# Fitting an antibody to an aromatic, acidic surface

Aromatic rings favor burial, while carboxylates give up their water reluctantly unless a polar partner replaces it. A site on the Phage-Barnase-EndoU-ColicinE5/D-RelE like nuclease 3 domain-containing protein presents both, and the binder, an antibody Fv, must accommodate them together. All structures and binding changes here are computed predictions, not laboratory observations.

Target sequence: MNKITAAGYDPLIKRDGNVFNKYGEPLADSREVAELLSVDHSRLVEDIYDLEVPDDIYFANFTPDFVREGRKFIWVFYMTHIGYDLLVRKYRKKPVRCREGVAKRDTVEGGVP

Starting design: VH: QVQLQESGPGLVKPSETLSLTCTVSGFSVSDSKLHWVRQAPGKGLEWLGVIFNGVITHYNTPFTSRLTISVDTSKNQFSLKLSSVTAADTAVYYCARFDWTYIKHWGQGTLVTVSS VL: EIVLTQSPDFQSVTPKEKVTITCRASQSVGKNLHWYQQKPDQSPKLLIKHKKPDNSGIPSRFSGSGSGTDFTLTINSLEAEDAATYYCQQTHDLSLTFGQGTKLEIK

Structure prediction before any mutation:
Amino acid sequence: MNKITAAGYDPLIKRDGNVFNKYGEPLADSREVAELLSVDHSRLVEDIYDLEVPDDIYFANFTPDFVREGRKFIWVFYMTHIGYDLLVRKYRKKPVRCREGVAKRDTVEGGVP
Amino acid sequence: QVQLQESGPGLVKPSETLSLTCTVSGFSVSDSKLHWVRQAPGKGLEWLGVIFNGVITHYNTPFTSRLTISVDTSKNQFSLKLSSVTAADTAVYYCARFDWTYIKHWGQGTLVTVSS
Amino acid sequence: EIVLTQSPDFQSVTPKEKVTITCRASQSVGKNLHWYQQKPDQSPKLLIKHKKPDNSGIPSRFSGSGSGTDFTLTINSLEAEDAATYYCQQTHDLSLTFGQGTKLEIK
Repeated sequence: MNKITAAGYDPLIKRDGNVFNKYGEPLADSREVAELLSVDHSRLVEDIYDLEVPDDIYFANFTPDFVREGRKFIWVFYMTHIGYDLLVRKYRKKPVRCREGVAKRDTVEGGVP
Repeated sequence: QVQLQESGPGLVKPSETLSLTCTVSGFSVSDSKLHWVRQAPGKGLEWLGVIFNGVITHYNTPFTSRLTISVDTSKNQFSLKLSSVTAADTAVYYCARFDWTYIKHWGQGTLVTVSS
Repeated sequence: EIVLTQSPDFQSVTPKEKVTITCRASQSVGKNLHWYQQKPDQSPKLLIKHKKPDNSGIPSRFSGSGSGTDFTLTINSLEAEDAATYYCQQTHDLSLTFGQGTKLEIK
């Protein structure tokens, strides 16, 4: 725990409207993920806080940032593909009826189409 | 290894500007969310403001007209200026750092007394 | 502005007893509520983040619970060294706020 937090988190690289980690992996914005999953963004953020995964995996795959929204700053998370997969599994266990053509399991890309 | 240390004058005259510096080590000021918090003697903790991404500031509403938080990346320091002080600004001042989404690291605090 | 109201303001307690301190938020803060311990002439120390103890040497007798607006800090078997002032603090909004504090003293 402490060695990860003591070293801090790696800086985000913002380029051409996209966000990357230091390894060049494109990261998904939690606001766009919330739209893709049809959930409220603040609820999605709470679900990210609640993920039950080892800390080293959690901190490697989710990076928080403040962004301005209107007159307030809100927390967003930028997540890796692994982070998205961990998060989406929580929602797939719920009894939710998917409409035809929207049941695209495990598909997230940095920046929602 | 993350460390923060406040420095500055312990006595400031009314109507003058209170100026403090926080010297940090173990991280870069430009990559962090850095806060000032104060505590009047015998009172609770009061958040003053934050600076992040090296330049973006957000201040507690009562202080928006008097408070400036800034960064000096070459010295790895960030600072507080509070103008037009009164005795009500007498407090211990802490610099502090978010770790993730919460404050984990605090300086030792420095008492600033506003008195004639 | 999110106001945090702690209860009680002050409590005199006997060692080995269970102590409960509450924090009520004026609006939901989700899980973004944290607890700090402050001993005289010291900086605050992070005690509980996201309702779990901070792993940096915080004794297991400390626990946090709650979400939304109602939160509780529990000390299951009070020790003399736990005499301190305890603050809740929210980071749901970037305009951070602290509760007014709860002072614990040993009888």

The prefixes H: and L: mark the binder's heavy and light chains, and target residues carry no prefix. Numbering is sequential along each chain. Each variant is built on and compared with the working design, the best so far.

## 1. L:Lys31 and L:Lys51

Changing L:Lys31 to Leu and L:Lys51 to Arg raises predicted affinity. In CDR-L1, L:Lys31 forms a salt bridge with target Asp50, whereas leucine lies against helix residues Glu46 and Tyr49. L:Arg51 in CDR-L2 takes over the bridge from a previously unengaged position.

The binder shifts, and L:Lys52 now packs against Asp50 and hydrogen-bonds to the backbone of Tyr49 and Leu51, while H:Lys33 leaves Phe66 and H:Ile56 leaves Phe73. The new light-chain contacts plausibly outweigh these losses. Both substitutions are kept.

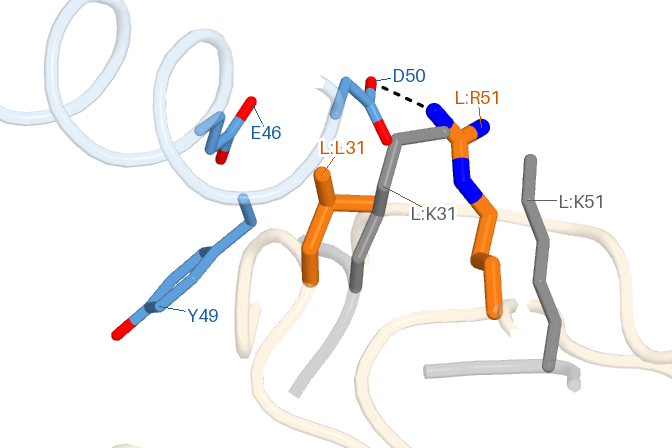
L:Lys31 to Leu and L:Lys51 to Arg beside Glu46, Tyr49 and Asp50, with old side chains gray, new ones orange and target residues blue. Throughout, dashed lines are the polar contacts of just the one model drawn; the text goes by what most predictions agree on, which may be fewer bonds.

## 2. H:Phe98 and L:Arg51

With H:Phe98 to Pro and L:Arg51 to Lys in place, the binder is predicted to fall far short of the working design. The original residues cover Trp75 and pair with Asp50, respectively. The variant cannot be placed reliably, so any explanation is inference: proline removes an aromatic ring and may distort CDR-H3, while lysine may not sustain the bridge.

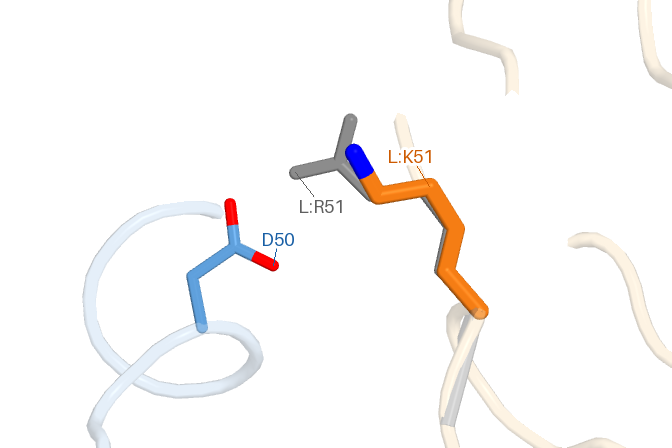
L:Arg51 to Lys near target Asp50, overlaid on the working design's pose.

## 3. H:Arg97 and L:His92

The variant with H:Arg97 to Ile and L:His92 to Tyr is expected to bind about equally well. H:Arg97 rests on Tyr9, L:His92 grazes Phe66 and Phe73, and neither replacement keeps a steady contact. These interactions seem to contribute little, and the working design stands.

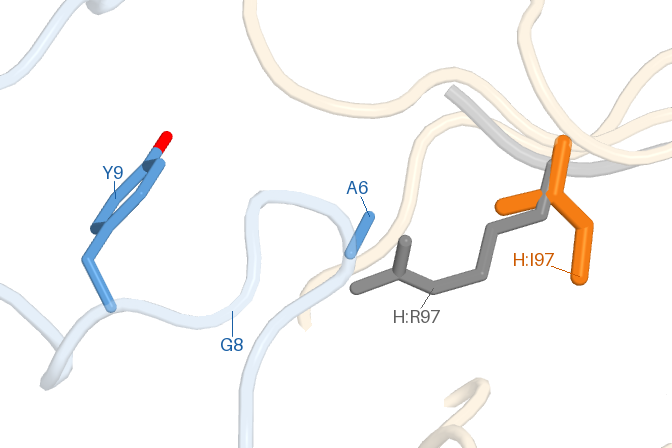
H:Arg97 to Ile with target Ala6, Gly8 and Tyr9.

## 4. L:Lys52 and L:Asp54

Swapped into the working design, L:Lys52 to Asn and L:Asp54 to Glu severely impair modelled binding. Lysine reaches the backbone of Tyr49 and Leu51, but the shorter, neutral asparagine only brushes target Asp55. Neither acid at L:54 engages the target. The binder moves, restoring H:Ile56 against Phe73 but separating L:Arg51 from Asp50 and L:Leu31 from Glu46. This suggests that the lysine helps hold its neighbors in position.

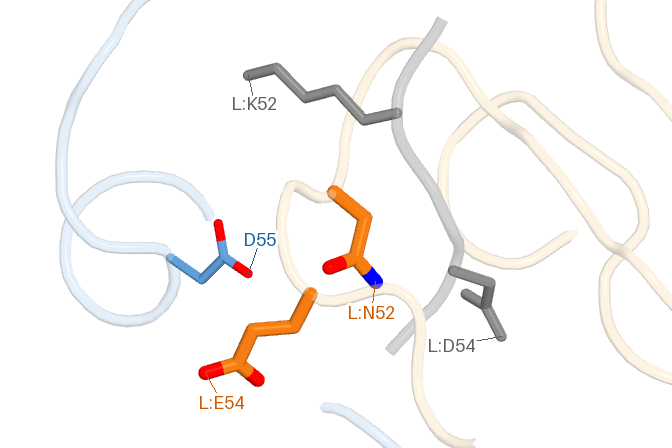
L:Lys52 to Asn and L:Asp54 to Glu near target Asp55, with the old binder overlaid on the new pose.

## 5. H:Lys33 and L:Asp54

It seems that H:Lys33 to Val and L:Asp54 to Met are of little consequence for predicted binding. Lysine lies against Trp75, valine just skims Ile4 and Thr5, and L:54 stays unengaged. As the binder resettles, H:Trp100 meets Ile48 and H:Thr101 meets Phe77, perhaps compensating. Neither substitution is kept.

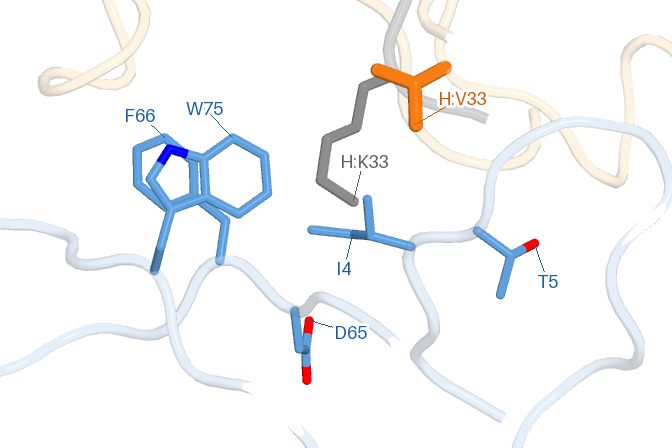
H:Lys33 to Val with target Ile4, Thr5, Asp65, Phe66 and Trp75.

## 6. H:Trp100 and L:Leu94

Changing H:Trp100 to Ile and L:Leu94 to Trp sharply lowers predicted affinity. H:Trp100 nestles among Phe59, Phe62, Pro64 and Phe77, while L:Leu94 covers Phe66 and Phe73. No dependable complex emerges for the variant. Isoleucine may be too small for the first patch, tryptophan too bulky for the second, or both.

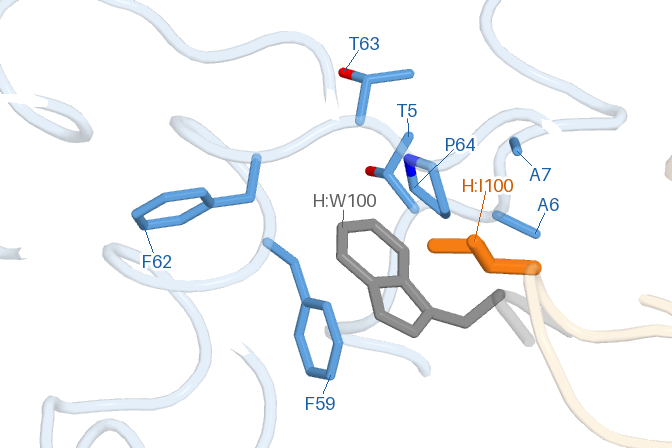
H:Trp100 to Ile near target Phe59, Phe62 and Pro64, overlaid on the working design's pose.

## 7. H:Phe98 and L:Lys52

With H:Phe98 to Tyr and L:Lys52 to Trp, the binder is computed to underperform the working design badly. Its placement becomes uncertain, leaving only the old contacts as a guide. Tyrosine adds a hydroxyl that may fit poorly beside Trp75, and tryptophan removes the flexible, charged group that bonds to the backbone of Tyr49 and Leu51.

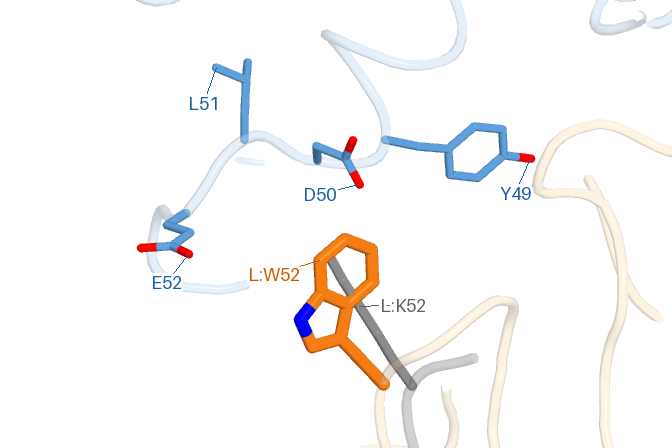
L:Lys52 to Trp with target Tyr49, Asp50, Leu51 and Glu52.

## 8. H:Gly26 and H:Ser32

H:Gly26 to Glu and H:Ser32 to Gly are predicted to leave the binder about as able to bind. Neither original CDR-H1 residue holds a steady contact, and afterward only H:Gly32 lightly touches Tyr9. Their peripheral location probably explains the tolerance. The working design is unchanged.

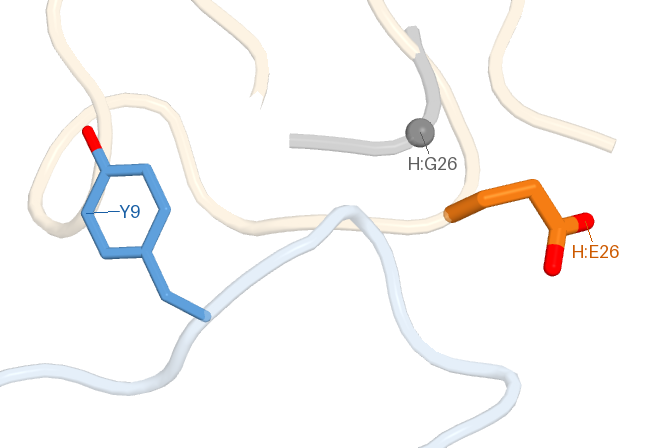
H:Gly26 to Glu with target Tyr9.

## 9. H:Ser28 and H:Trp100

Introduced together, H:Ser28 to Asp and H:Trp100 to Phe boost predicted binding. Phenylalanine retains the contacts with Phe59, Phe62, Pro64 and Phe77 and adds Tyr58, so the smaller ring may seat better in this hydrophobic cluster. H:28 has no lasting contact before or after, although an indirect contribution remains possible. Both substitutions join the working design.

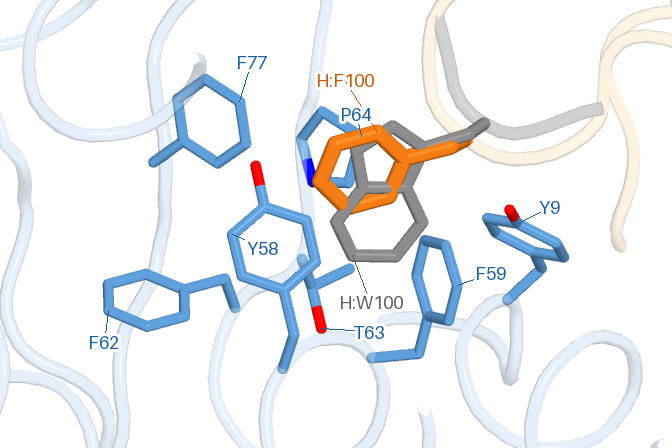
H:Trp100 to Phe among target Tyr58, Phe59, Phe62, Pro64 and Phe77.

## 10. L:Leu31 and L:Asn32

L:Leu31 to Asp and L:Asn32 to Gly appear unfavorable to modelled binding. Aspartate still touches Tyr49 but loses Glu46 and brings negative charge close to Asp50. Glycine gives up asparagine's hydrogen bond and packing with Tyr49. L:Lys52 also loses its bonds to the Tyr49 and Asp50 backbone. New contacts from H:Lys33 to Pro64, Asp65 and Phe66 apparently cannot make up the difference.

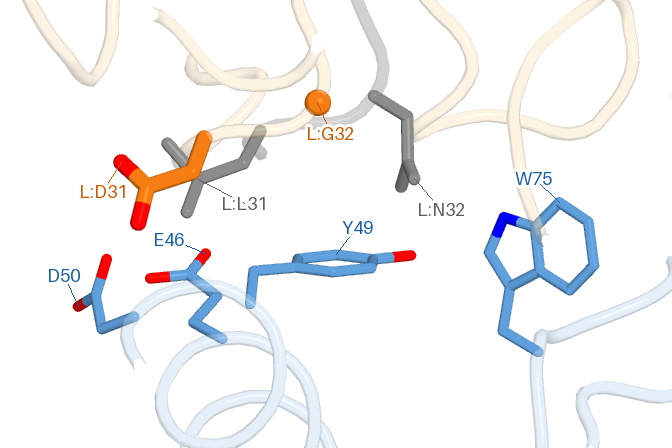
L:Leu31 to Asp and L:Asn32 to Gly with target Glu46, Tyr49, Asp50 and Trp75.

## 11. L:His92 and L:Ser95

The predicted effect of L:His92 to Asn and L:Ser95 to Pro on binding is positive. Their own contacts do not explain it: L:92 still grazes Phe66 and Phe73, and L:95 remains unengaged. Nearby, however, L:Asp93 now packs against Lys72 and hydrogen-bonds to the Phe73 backbone, while H:His58 settles against Phe73. Proline restricts backbone rotation, so the pair may hold CDR-L3 in a more suitable shape. Both are carried forward.

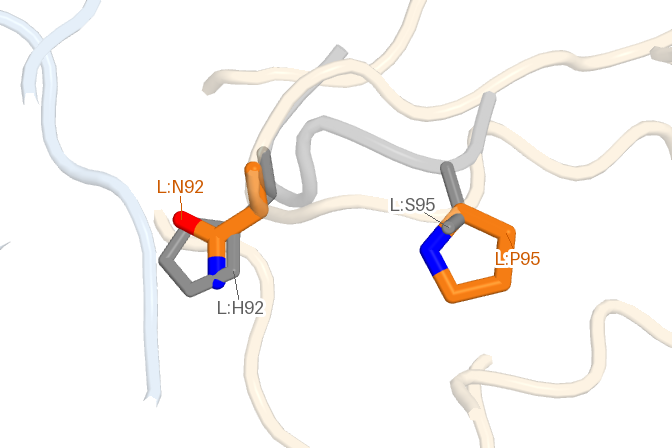
L:His92 to Asn and L:Ser95 to Pro, with no target residue near enough to draw.

## 12. L:Asn32 and L:Asp93

Changing L:Asn32 to Met and L:Asp93 to Met lowers predicted affinity. L:Met32 lies against Tyr49 and Trp75 but lacks the hydrogen bond to Tyr49. L:Met93 trades the Lys72 and Phe73 interactions for a glancing touch on Phe66.

The binder shifts, bringing H:Phe100 and a hydrogen bond from H:Thr101 to Tyr49, but breaking bonds from L:Lys52 to the Tyr49 backbone and from L:Asn55 to target Asp55. Added packing seems a poor exchange for these polar interactions.

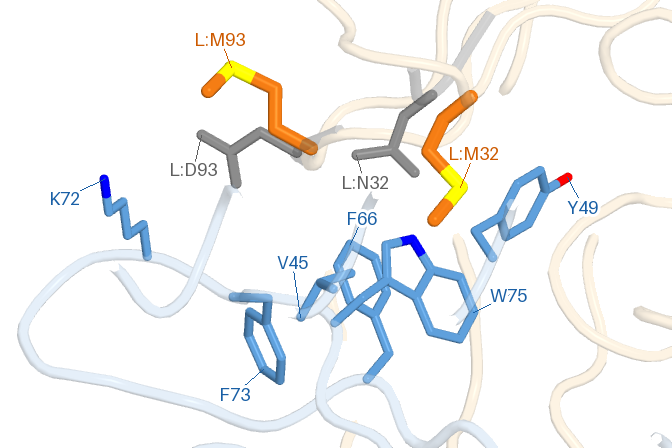
L:Asn32 to Met and L:Asp93 to Met with target Tyr49, Phe66, Lys72, Phe73 and Trp75.

## 13. L:Arg51 and L:Asn55

With L:Arg51 to Glu and L:Asn55 to Asp, the binder is predicted to trail far behind the working design. Glutamate forfeits the Asp50 salt bridge, and aspartate replaces a hydrogen bond to target Asp55 with a close approach of like charges. L:Lys52 also releases the Tyr49 backbone. Repulsion from this acidic surface is a likely cause.

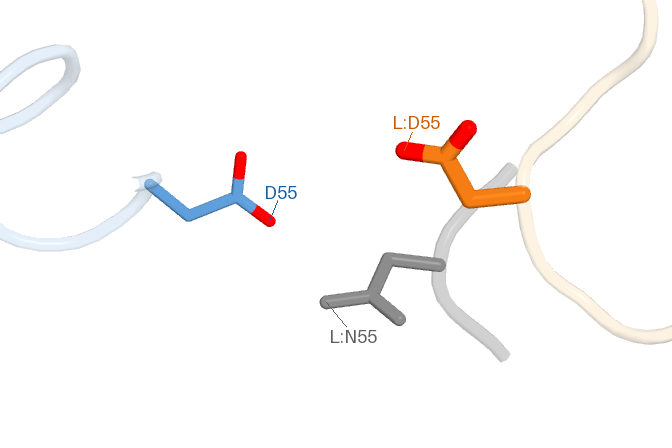
L:Asn55 to Asp beside target Asp55.

## 14. H:Phe100 and L:Arg51

The variant with H:Phe100 to Trp and L:Arg51 to Lys is expected to be far less able to bind. Tryptophan touches the same cluster plus Tyr9, but lysine lets go of Asp50. H:Arg97 loses Tyr9, and L:Asp93 loses Lys72 and Phe73. Either reversion could be responsible, yet positive charge alone seems insufficient for the bridge, which may need arginine's longer reach and broad guanidinium group.

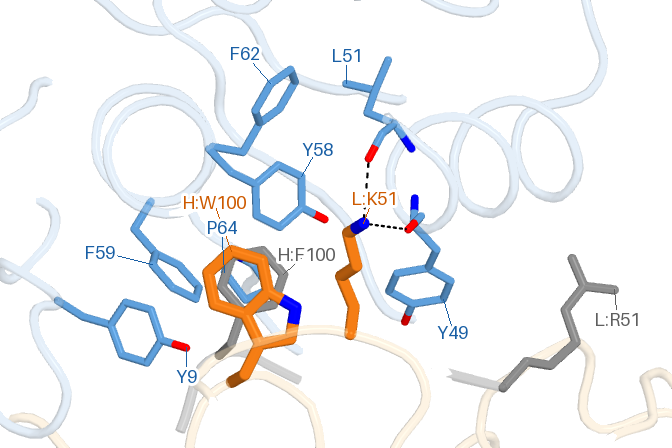
H:Phe100 to Trp and L:Arg51 to Lys with target Tyr9, Tyr49, Tyr58, Phe59 and Phe62.

## 15. L:Arg51 and L:Lys52

Placed in the working design, L:Arg51 to Asn and L:Lys52 to Tyr greatly impair predicted binding. Arginine pairs with Asp50, while lysine by now pairs with Glu52 and bonds to the backbone of Tyr49, Asp50 and Leu51. The variant has no trustworthy binding geometry, presumably because neutral replacements cannot maintain this network.

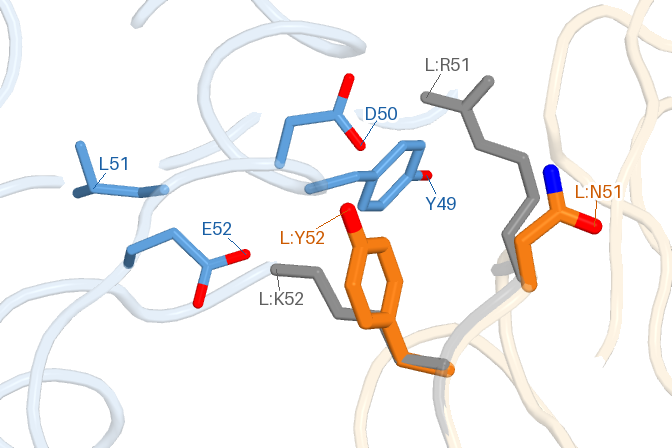
L:Arg51 to Asn and L:Lys52 to Tyr near target Tyr49, Asp50, Leu51 and Glu52, overlaid on the working design's pose.

## What the target asks of a binder

The best design is variant 11, which carries H:Asp28, H:Phe100, L:Leu31, L:Arg51, L:Asn92 and L:Pro95. Its interface is modelled with confidence, and it is predicted to bind far better than the starting design.

Final design: VH: QVQLQESGPGLVKPSETLSLTCTVSGFDVSDSKLHWVRQAPGKGLEWLGVIFNGVITHYNTPFTSRLTISVDTSKNQFSLKLSSVTAADTAVYYCARFDFTYIKHWGQGTLVTVSS VL: EIVLTQSPDFQSVTPKEKVTITCRASQSVGLNLHWYQQKPDQSPKLLIKHRKPDNSGIPSRFSGSGSGTDFTLTINSLEAEDAATYYCQQTNDLPLTFGQGTKLEIK

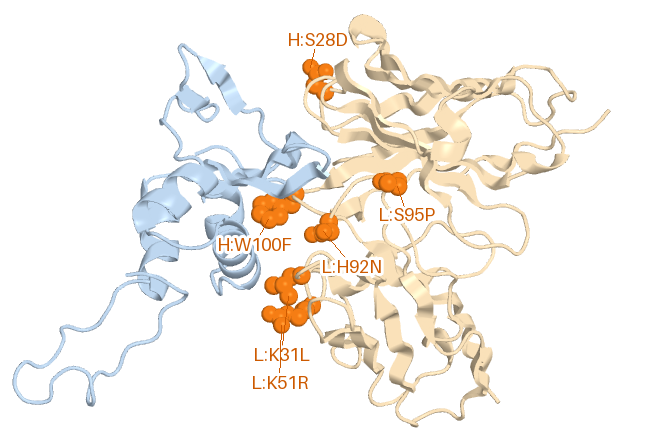
The final complex, with the target pale blue, the binder pale orange and side chains that differ from the start as orange spheres.

Because substitutions come in pairs, individual preferences remain inferences. On the target's aromatic surface, the predictions favor phenylalanine at H:100 within the cluster around Phe59 and Phe62, phenylalanine at H:98 against Trp75, and leucine at L:94 over Phe66 and Phe73.

On the acidic side, they favor arginine at L:51 for Asp50, lysine at L:52 for Glu52 and the adjacent backbone, and a neutral amide at L:55 for target Asp55. Tyr49 suits a nonpolar L:31 beside a hydrogen-bonding L:Asn32, while L:Asp93 engages Lys72 and the Phe73 backbone.

The predictions disfavor acids facing the target's Asp50 or Asp55, loss of the basic CDR-L2 pair, nonaromatic replacements for the CDR-H3 rings, and hydrophobic bulk gained at the expense of hydrogen bonds.